# Reading a nanobody interface with a carrier domain

The starting design is a 126-residue nanobody (VHH) that has no reliably predicted position on its target, a carrier domain-containing protein from Verrucomicrobiales. Nothing here is measured in a lab: every structure and every outcome comes from computer prediction.

Target sequence, possibly one domain of the protein: MNVTQTVLEFFDSRGGLPGSTEQEKLACAYLDAKVIDSMGIIDMISHFEDTFGIRFEADDMQSEEFQTVGGLVQVIEKLRAAA

Starting design: EVQLQASGGGLVQAGGSLRLSCAASGRTSRVKIMAWFRQAPGKEREFVTAILWFIPGTSYTDSVKGRFTISRDNAKNTVYLEMNSLKPEDTAVYYCATTYRSPRRGYLIAEEYDYWGQGTQVTVSS

The predicted pose of the binder on its target:
Amino acid sequence: MNVTQTVLEFFDSRGGLPGSTEQEKLACAYLDAKVIDSMGIIDMISHFEDTFGIRFEADDMQSEEFQTVGGLVQVIEKLRAAA
Amino acid sequence: EVQLQASGGGLVQAGGSLRLSCAASGRTSRVKIMAWFRQAPGKEREFVTAILWFIPGTSYTDSVKGRFTISRDNAKNTVYLEMNSLKPEDTAVYYCATTYRSPRRGYLIAEEYDYWGQGTQVTVSS
């Protein structure tokens, strides 16, 4: 399963990401309220844990990587590899 | 497993304030969300408020917005509920709850939470 594509599709279903290229979308700091509301983040975490068979831990969620769409992809990739 | 201890309830006059605490112990590293629910006599348990544990995010039911404030102290593994401008309709047993699962049907649904405190009684007299 392509992690990048799946993550981008999730955000597309919720109003999309700013940017005209994939690289611009991956750089998005999606934790801003306009991209996803504060409690929508728990729905996001639930979705990706289920979809990829992973579990986000405290260190993952507090990491600098978790702050952008591209970094989120990297965290998911790391967690899948460790599973 | 995570264990929750709610405290801080009591009897207060309408317009008064209370502060509830929910202390978490045991395996807390996988807790993502902490919620308060309340149950009045003869009613179903209802969502009051929730806070995300490691990232910013809070939610409140409409009837408590502007009066209740949820906060957390991660160093103490504790969530607080500051209740101001209390009304007789706030009278209930207040429960804190959490889960290691992500709530598939949504965070407002009590059945999505696996771990519950014993509850603390809040009584608001008119």

Numbering runs sequentially along each chain, without an antibody scheme. Each step edits the running best, initially the starting design, and is compared with it. Residues belong to the binder unless marked as the target's.

## The three binding loops

Step 1 changes serine 59 to tyrosine in CDR2, and predicted binding is weaker. Neither version can be placed with confidence, so contacts cannot explain the loss. Ser59 stays.

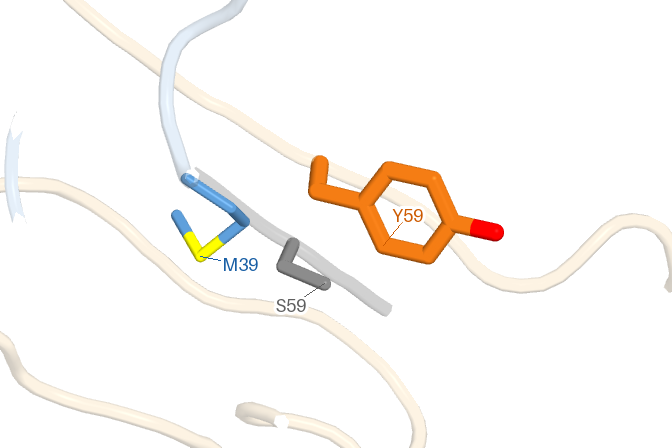
Serine 59 to tyrosine beside target Met39, with the old side chain gray, the new one orange and target residues blue. Here and below, any dashes link polar atoms that lie close in one sampled model; the text goes by what most predictions agree on, which may be fewer bonds.

Step 2 changes isoleucine 33 to tyrosine in CDR1, and predicted binding is much stronger. The nanobody now has a defined position, with Tyr33 against target Ile42. The larger ring may reach this hydrophobic helix residue where isoleucine cannot. This design becomes the running best.

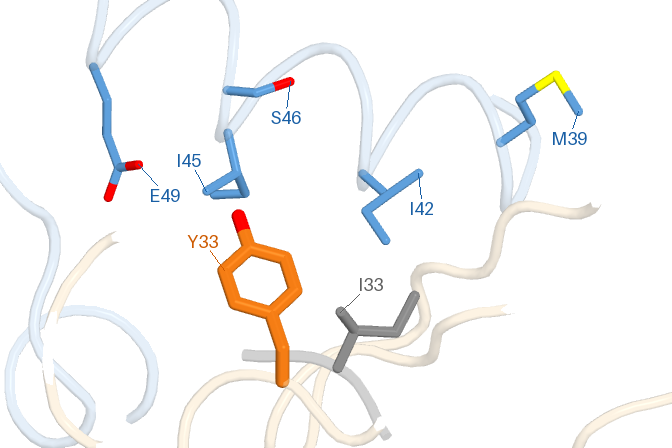
Isoleucine 33 to tyrosine, with target Met39, Ile42, Ile45, Ser46 and Glu49.

Step 3 pairs phenylalanine 54 to serine in CDR2 with tyrosine 107 to phenylalanine in CDR3. Predicted binding weakens sharply. Beforehand, Phe54 rests on target Ala58 and Gln62, while Tyr107 touches target Ile42 and hydrogen-bonds to target Asp43. Afterwards the placement is uncertain. Either the lost ring or the lost hydroxyl could matter, and neither edit is kept.

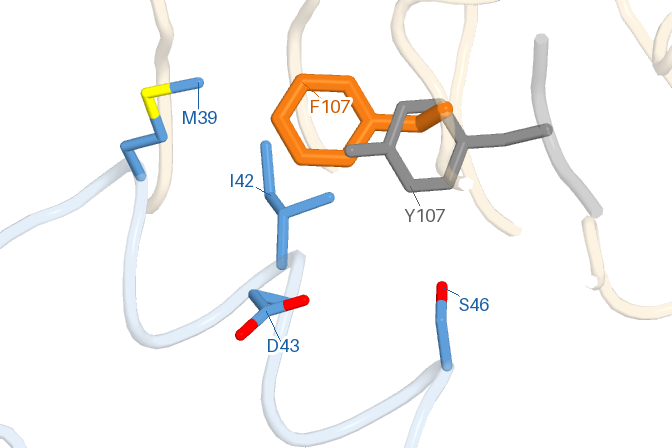
Tyrosine 107 to phenylalanine, with target Met39, Ile42, Asp43 and Ser46.

Step 4, phenylalanine 54 to leucine, gives much weaker predicted binding. With the ring gone from target Ala58 and Gln62, no dependable arrangement emerges. Leucine is also hydrophobic, which suggests that this site needs the size or flat face of the ring. Phe54 stays.

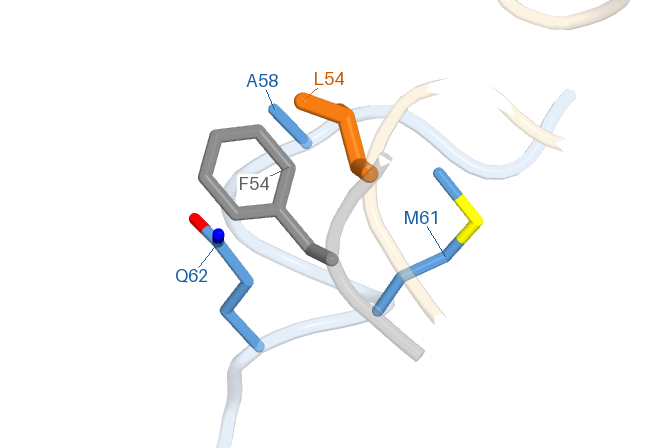
Phenylalanine 54 to leucine, with target Ala58, Met61 and Gln62.

Step 5 combines tyrosine 33 to leucine with isoleucine 55 to valine, and predicted binding is far weaker. Leu33 only grazes target Ile42. In CDR2, Ile55 touches target Ile41, Ile45, Met61 and Phe66, whereas the shorter valine keeps only Met61 and Phe66. The binder shifts, losing the backbone hydrogen bond from Thr58 to target Ser38 and bringing Arg30 near the like-charged target Arg55. Both smaller side chains may loosen the fit, but their effects cannot be separated. Both edits are dropped.

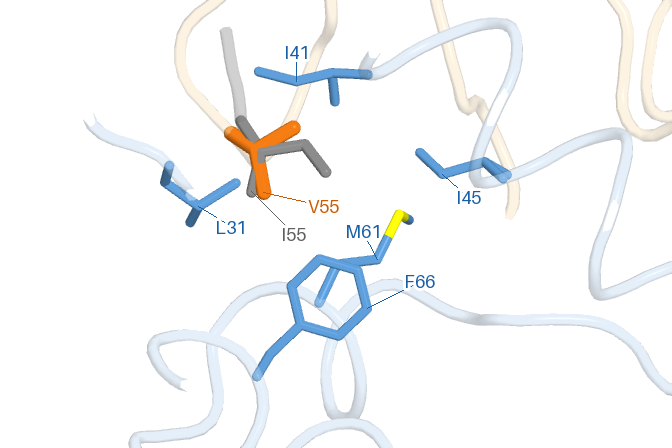
Isoleucine 55 to valine, with target Leu31, Ile41, Ile45, Met61 and Phe66.

## CDR2 near target Ser38 and Ile41

In step 6, threonine 58 to valine makes predicted binding stronger. Thr58 hydrogen-bonds to target Ser38 both backbone to backbone and through a side-chain contact. Valine keeps the backbone bond and replaces the other with packing. Since it is nearly the same shape, with a methyl in place of the hydroxyl, a compact nonpolar group seems to suit this spot. Val58 joins Tyr33 in the running best.

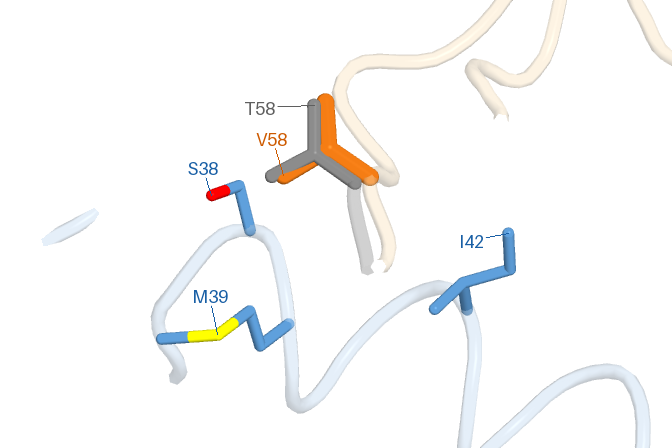
Threonine 58 to valine, with target Ser38, Met39 and Ile42.

Step 7 changes phenylalanine 54 to isoleucine and proline 56 to serine. Much weaker predicted binding follows. Phe54 starts against target Ala58 and Gln62, and Pro56 against target Ile41, but the variant cannot be placed reliably. Losing the aromatic ring could be enough, as step 4 suggests, though losing proline's rigidity may add to it. Neither edit carries forward.

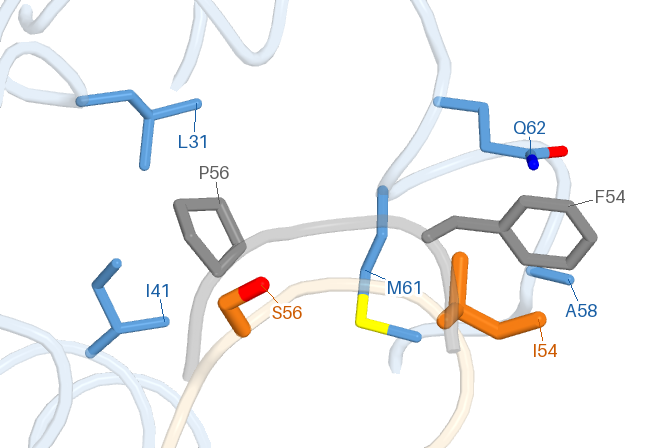
Phenylalanine 54 to isoleucine and proline 56 to serine, with target Leu31, Ile41, Ala58, Met61 and Gln62.

Step 8, valine 58 to tyrosine, leaves predicted binding much weaker. Tyr58 keeps the contacts with target Ser38 and adds a backbone hydrogen bond to target Met39, while Tyr107 gains a hydrogen bond to target Asp43. However, Pro56 leaves target Ile41. The bulky ring may disturb the loop's packing by more than the added bonds repay. Val58 stays.

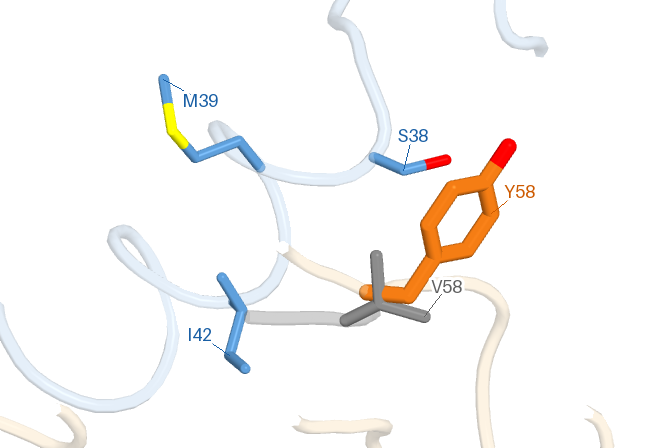
Valine 58 to tyrosine, with target Ser38, Met39 and Ile42.

## CDR3 at target Ile42

Step 9 changes tyrosine 107 to serine, which greatly weakens predicted binding. Tyrosine lies against target Ile42, but serine makes no lasting contact. The binder moves: Tyr33 leaves target Ile42, and Ile55 and Pro56 give up target Ile45 and Ile41, respectively, while picking up target Leu31. The ring appears to help hold the other loops in place, and it is retained.

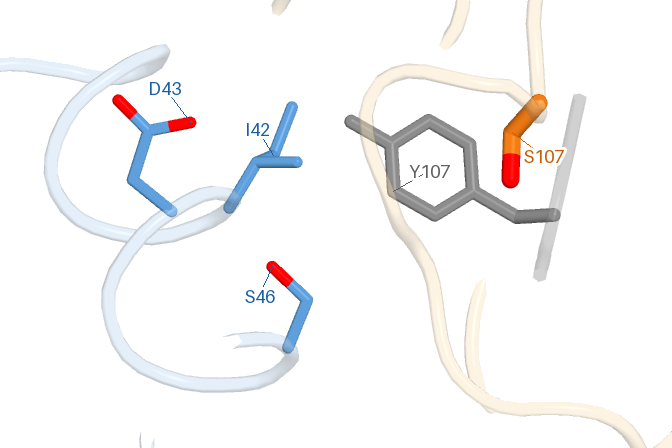
Tyrosine 107 to serine, with target Ile42, Asp43 and Ser46.

With tyrosine 107 to arginine in step 10, predicted binding is again much weaker. Arginine still touches target Ile42 and adds a hydrogen bond to target Ser46, but Lys32 loses its packing against target Met61. A flexible, charged chain is probably a poor substitute for a ring on this hydrophobic surface. The running best is unchanged.

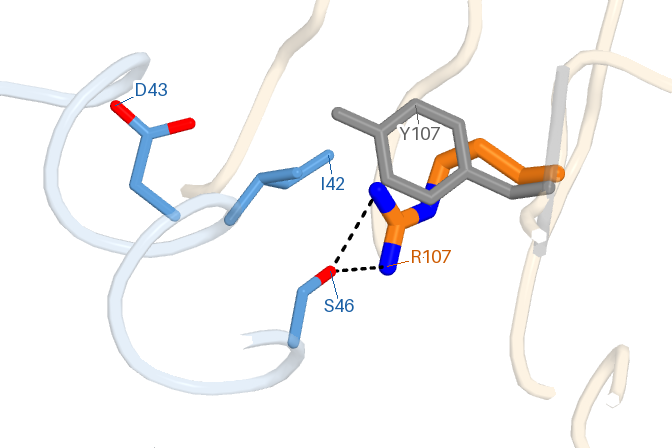
Tyrosine 107 to arginine, with target Ile42, Asp43 and Ser46.

## CDR1 and CDR2 around target Ile42

Step 11 makes two edits, tyrosine 33 to lysine and leucine 52 to phenylalanine, and predicted binding is far weaker. Both original residues touch target Ile42, and Leu52 also meets target Met61. The variant has no trustworthy placement. A charge beside the hydrophobic patch, crowding by the new ring, or both could be responsible. The pair is discarded.

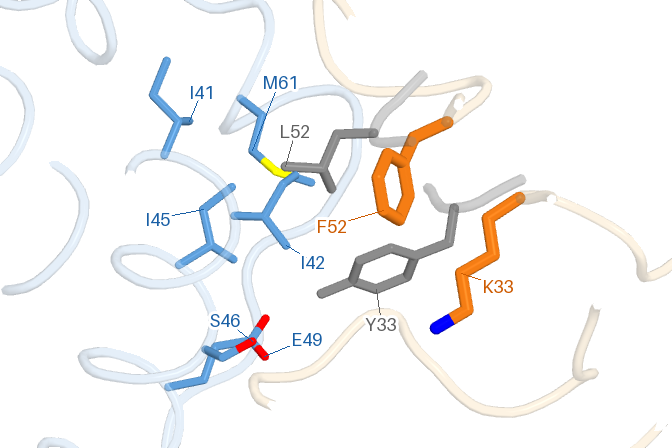
Leucine 52 to phenylalanine and tyrosine 33 to lysine, with target Ile41, Ile42, Ile45, Ser46, Glu49 and Met61.

Step 12 changes glycine 57 to serine. Predicted binding becomes much weaker. Gly57 only brushes target Ser38, Ile41 and Ile42, yet with serine the binder's position is uncertain. There may be no room for a side chain, or the loop may need a backbone shape that glycine adopts most easily. Gly57 stays.

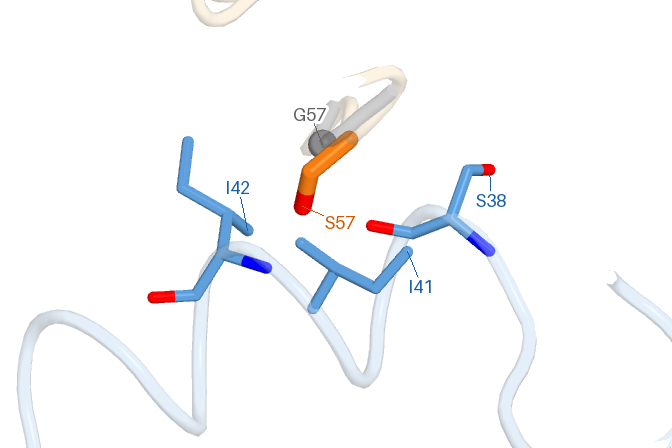
Glycine 57 to serine, with the variant overlaid on the earlier design's pose beside target Ser38, Ile41 and Ile42.

In step 13, leucine 52 to asparagine sharply weakens predicted binding. Leucine bridges target Ile42 and Met61, while the asparagine variant finds no clear position. The side chains are similar in size, so the likely cost is putting a polar amide between hydrophobic residues. Leu52 is kept.

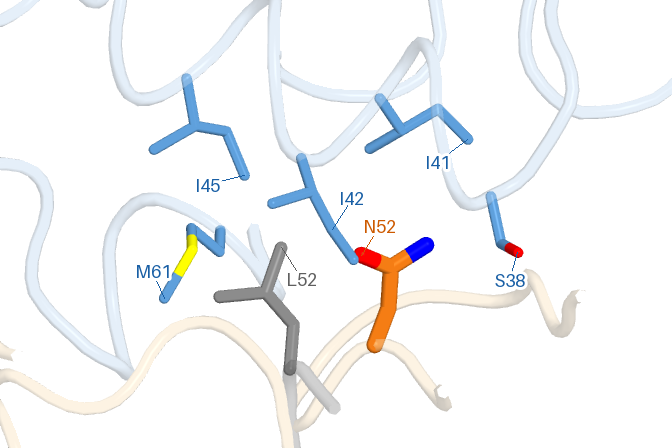
Leucine 52 to asparagine, with target Ser38, Ile41, Ile42, Ile45 and Met61.

Step 14, glycine 57 to tryptophan, gives much weaker predicted binding. Glycine's light touch on target Ser38, Ile41 and Ile42 again gives way to an uncertain placement. That small and large side chains both do badly supports a need for glycine itself, which remains.

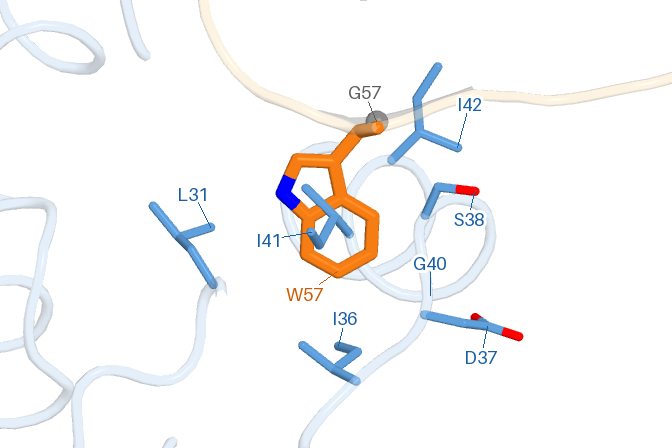
Glycine 57 to tryptophan, with the variant overlaid on the earlier design's pose beside target Leu31, Ile36, Asp37, Ser38, Gly40, Ile41 and Ile42.

Step 15 changes serine 59 to phenylalanine, and predicted binding is much weaker. Serine sits against target Ile42, whereas phenylalanine meets target Met39 and the binder shifts. Some contacts appear, including Leu52 with target Ile41. But Pro56 leaves that residue, Lys32 loses its hydrogen bond to the backbone of target Phe56, and Val58 trades its backbone-to-backbone bond with target Ser38 for a different hydrogen bond. The ring seems to fit only by displacing the interface. Ser59 stays.

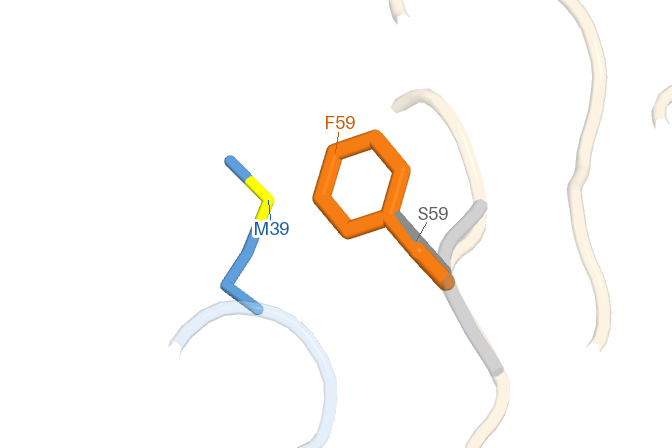
Serine 59 to phenylalanine, with the old binder overlaid on the new pose beside target Met39.

## CDR3 near target Arg55 and Ile42

Step 16 combines arginine 101 to alanine with proline 103 to glycine, and predicted binding is stronger. Position 101 has no persistent target contact before or after, position 103 only skims target Arg55 in both, and Ser102 stops packing against that arginine. These contacts do not explain the gain. Less charge repulsion or a freer loop might contribute, but neither edit can be credited alone. Both enter the running best.

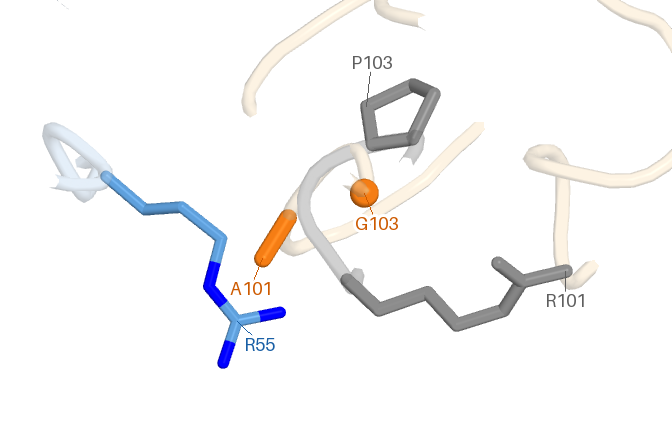
Proline 103 to glycine and arginine 101 to alanine, with target Arg55.

In step 17, tyrosine 107 to phenylalanine makes predicted binding weaker. Both rings rest on target Ile42, which may be why the loss is smaller than with serine or arginine. The hydroxyl seems to help, though the contacts do not show how: its hydrogen bond to target Asp43, seen in some earlier designs, is not among the running best's contacts. Tyr107 stays.

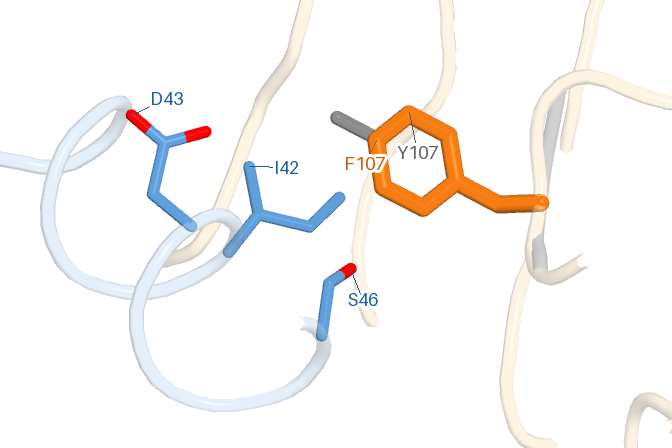
Tyrosine 107 to phenylalanine, with target Ile42, Asp43 and Ser46.

## The whole interface

The best design overall comes from step 16 and carries isoleucine 33 to tyrosine, threonine 58 to valine, arginine 101 to alanine and proline 103 to glycine. Its predicted binding is much stronger than the start's, and its interface is modelled with confidence.

Final design: EVQLQASGGGLVQAGGSLRLSCAASGRTSRVKYMAWFRQAPGKEREFVTAILWFIPGVSYTDSVKGRFTISRDNAKNTVYLEMNSLKPEDTAVYYCATTYASGRRGYLIAEEYDYWGQGTQVTVSS

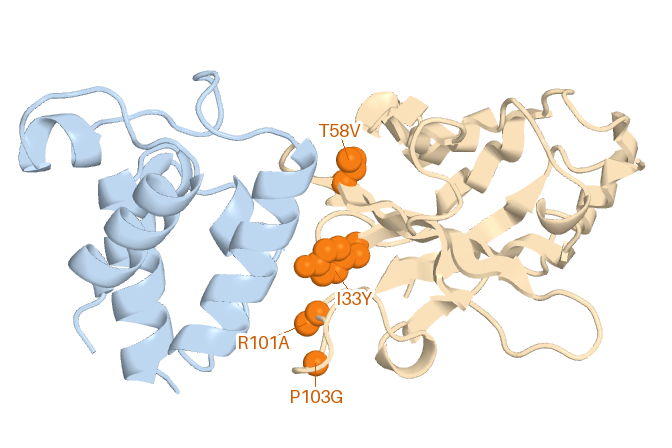
The whole final complex, with the target pale blue, the binder pale orange and side chains that differ from the start as orange spheres.

The predictions favor a binder that covers the hydrophobic surface of the target's helices. Tyrosines at 33 and 107 meet target Ile42, along with a small Ser59 and a nonpolar Leu52 that also reaches target Met61. An aromatic Phe54 covers target Ala58 and Gln62. Ile55 spans target Ile41, Ile45, Met61 and Phe66, and Pro56 touches target Ile41, although neither position is edited alone.

Polar contacts complete the modelled site. Lys32, never edited, forms a salt bridge with target Glu49, hydrogen-bonds to the backbone of target Phe56 and lies against target Met61. A compact, nonpolar Val58 pairs its backbone with that of target Ser38. Glycine is favored at 57, and Ala101 and Gly103 are favored as a pair.

The predictions argue against removing the rings at 33, 54 or 107, making 52 polar, adding a side chain at 57, or placing bulky aromatics at 58 or 59, even when such an edit brings a new hydrogen bond.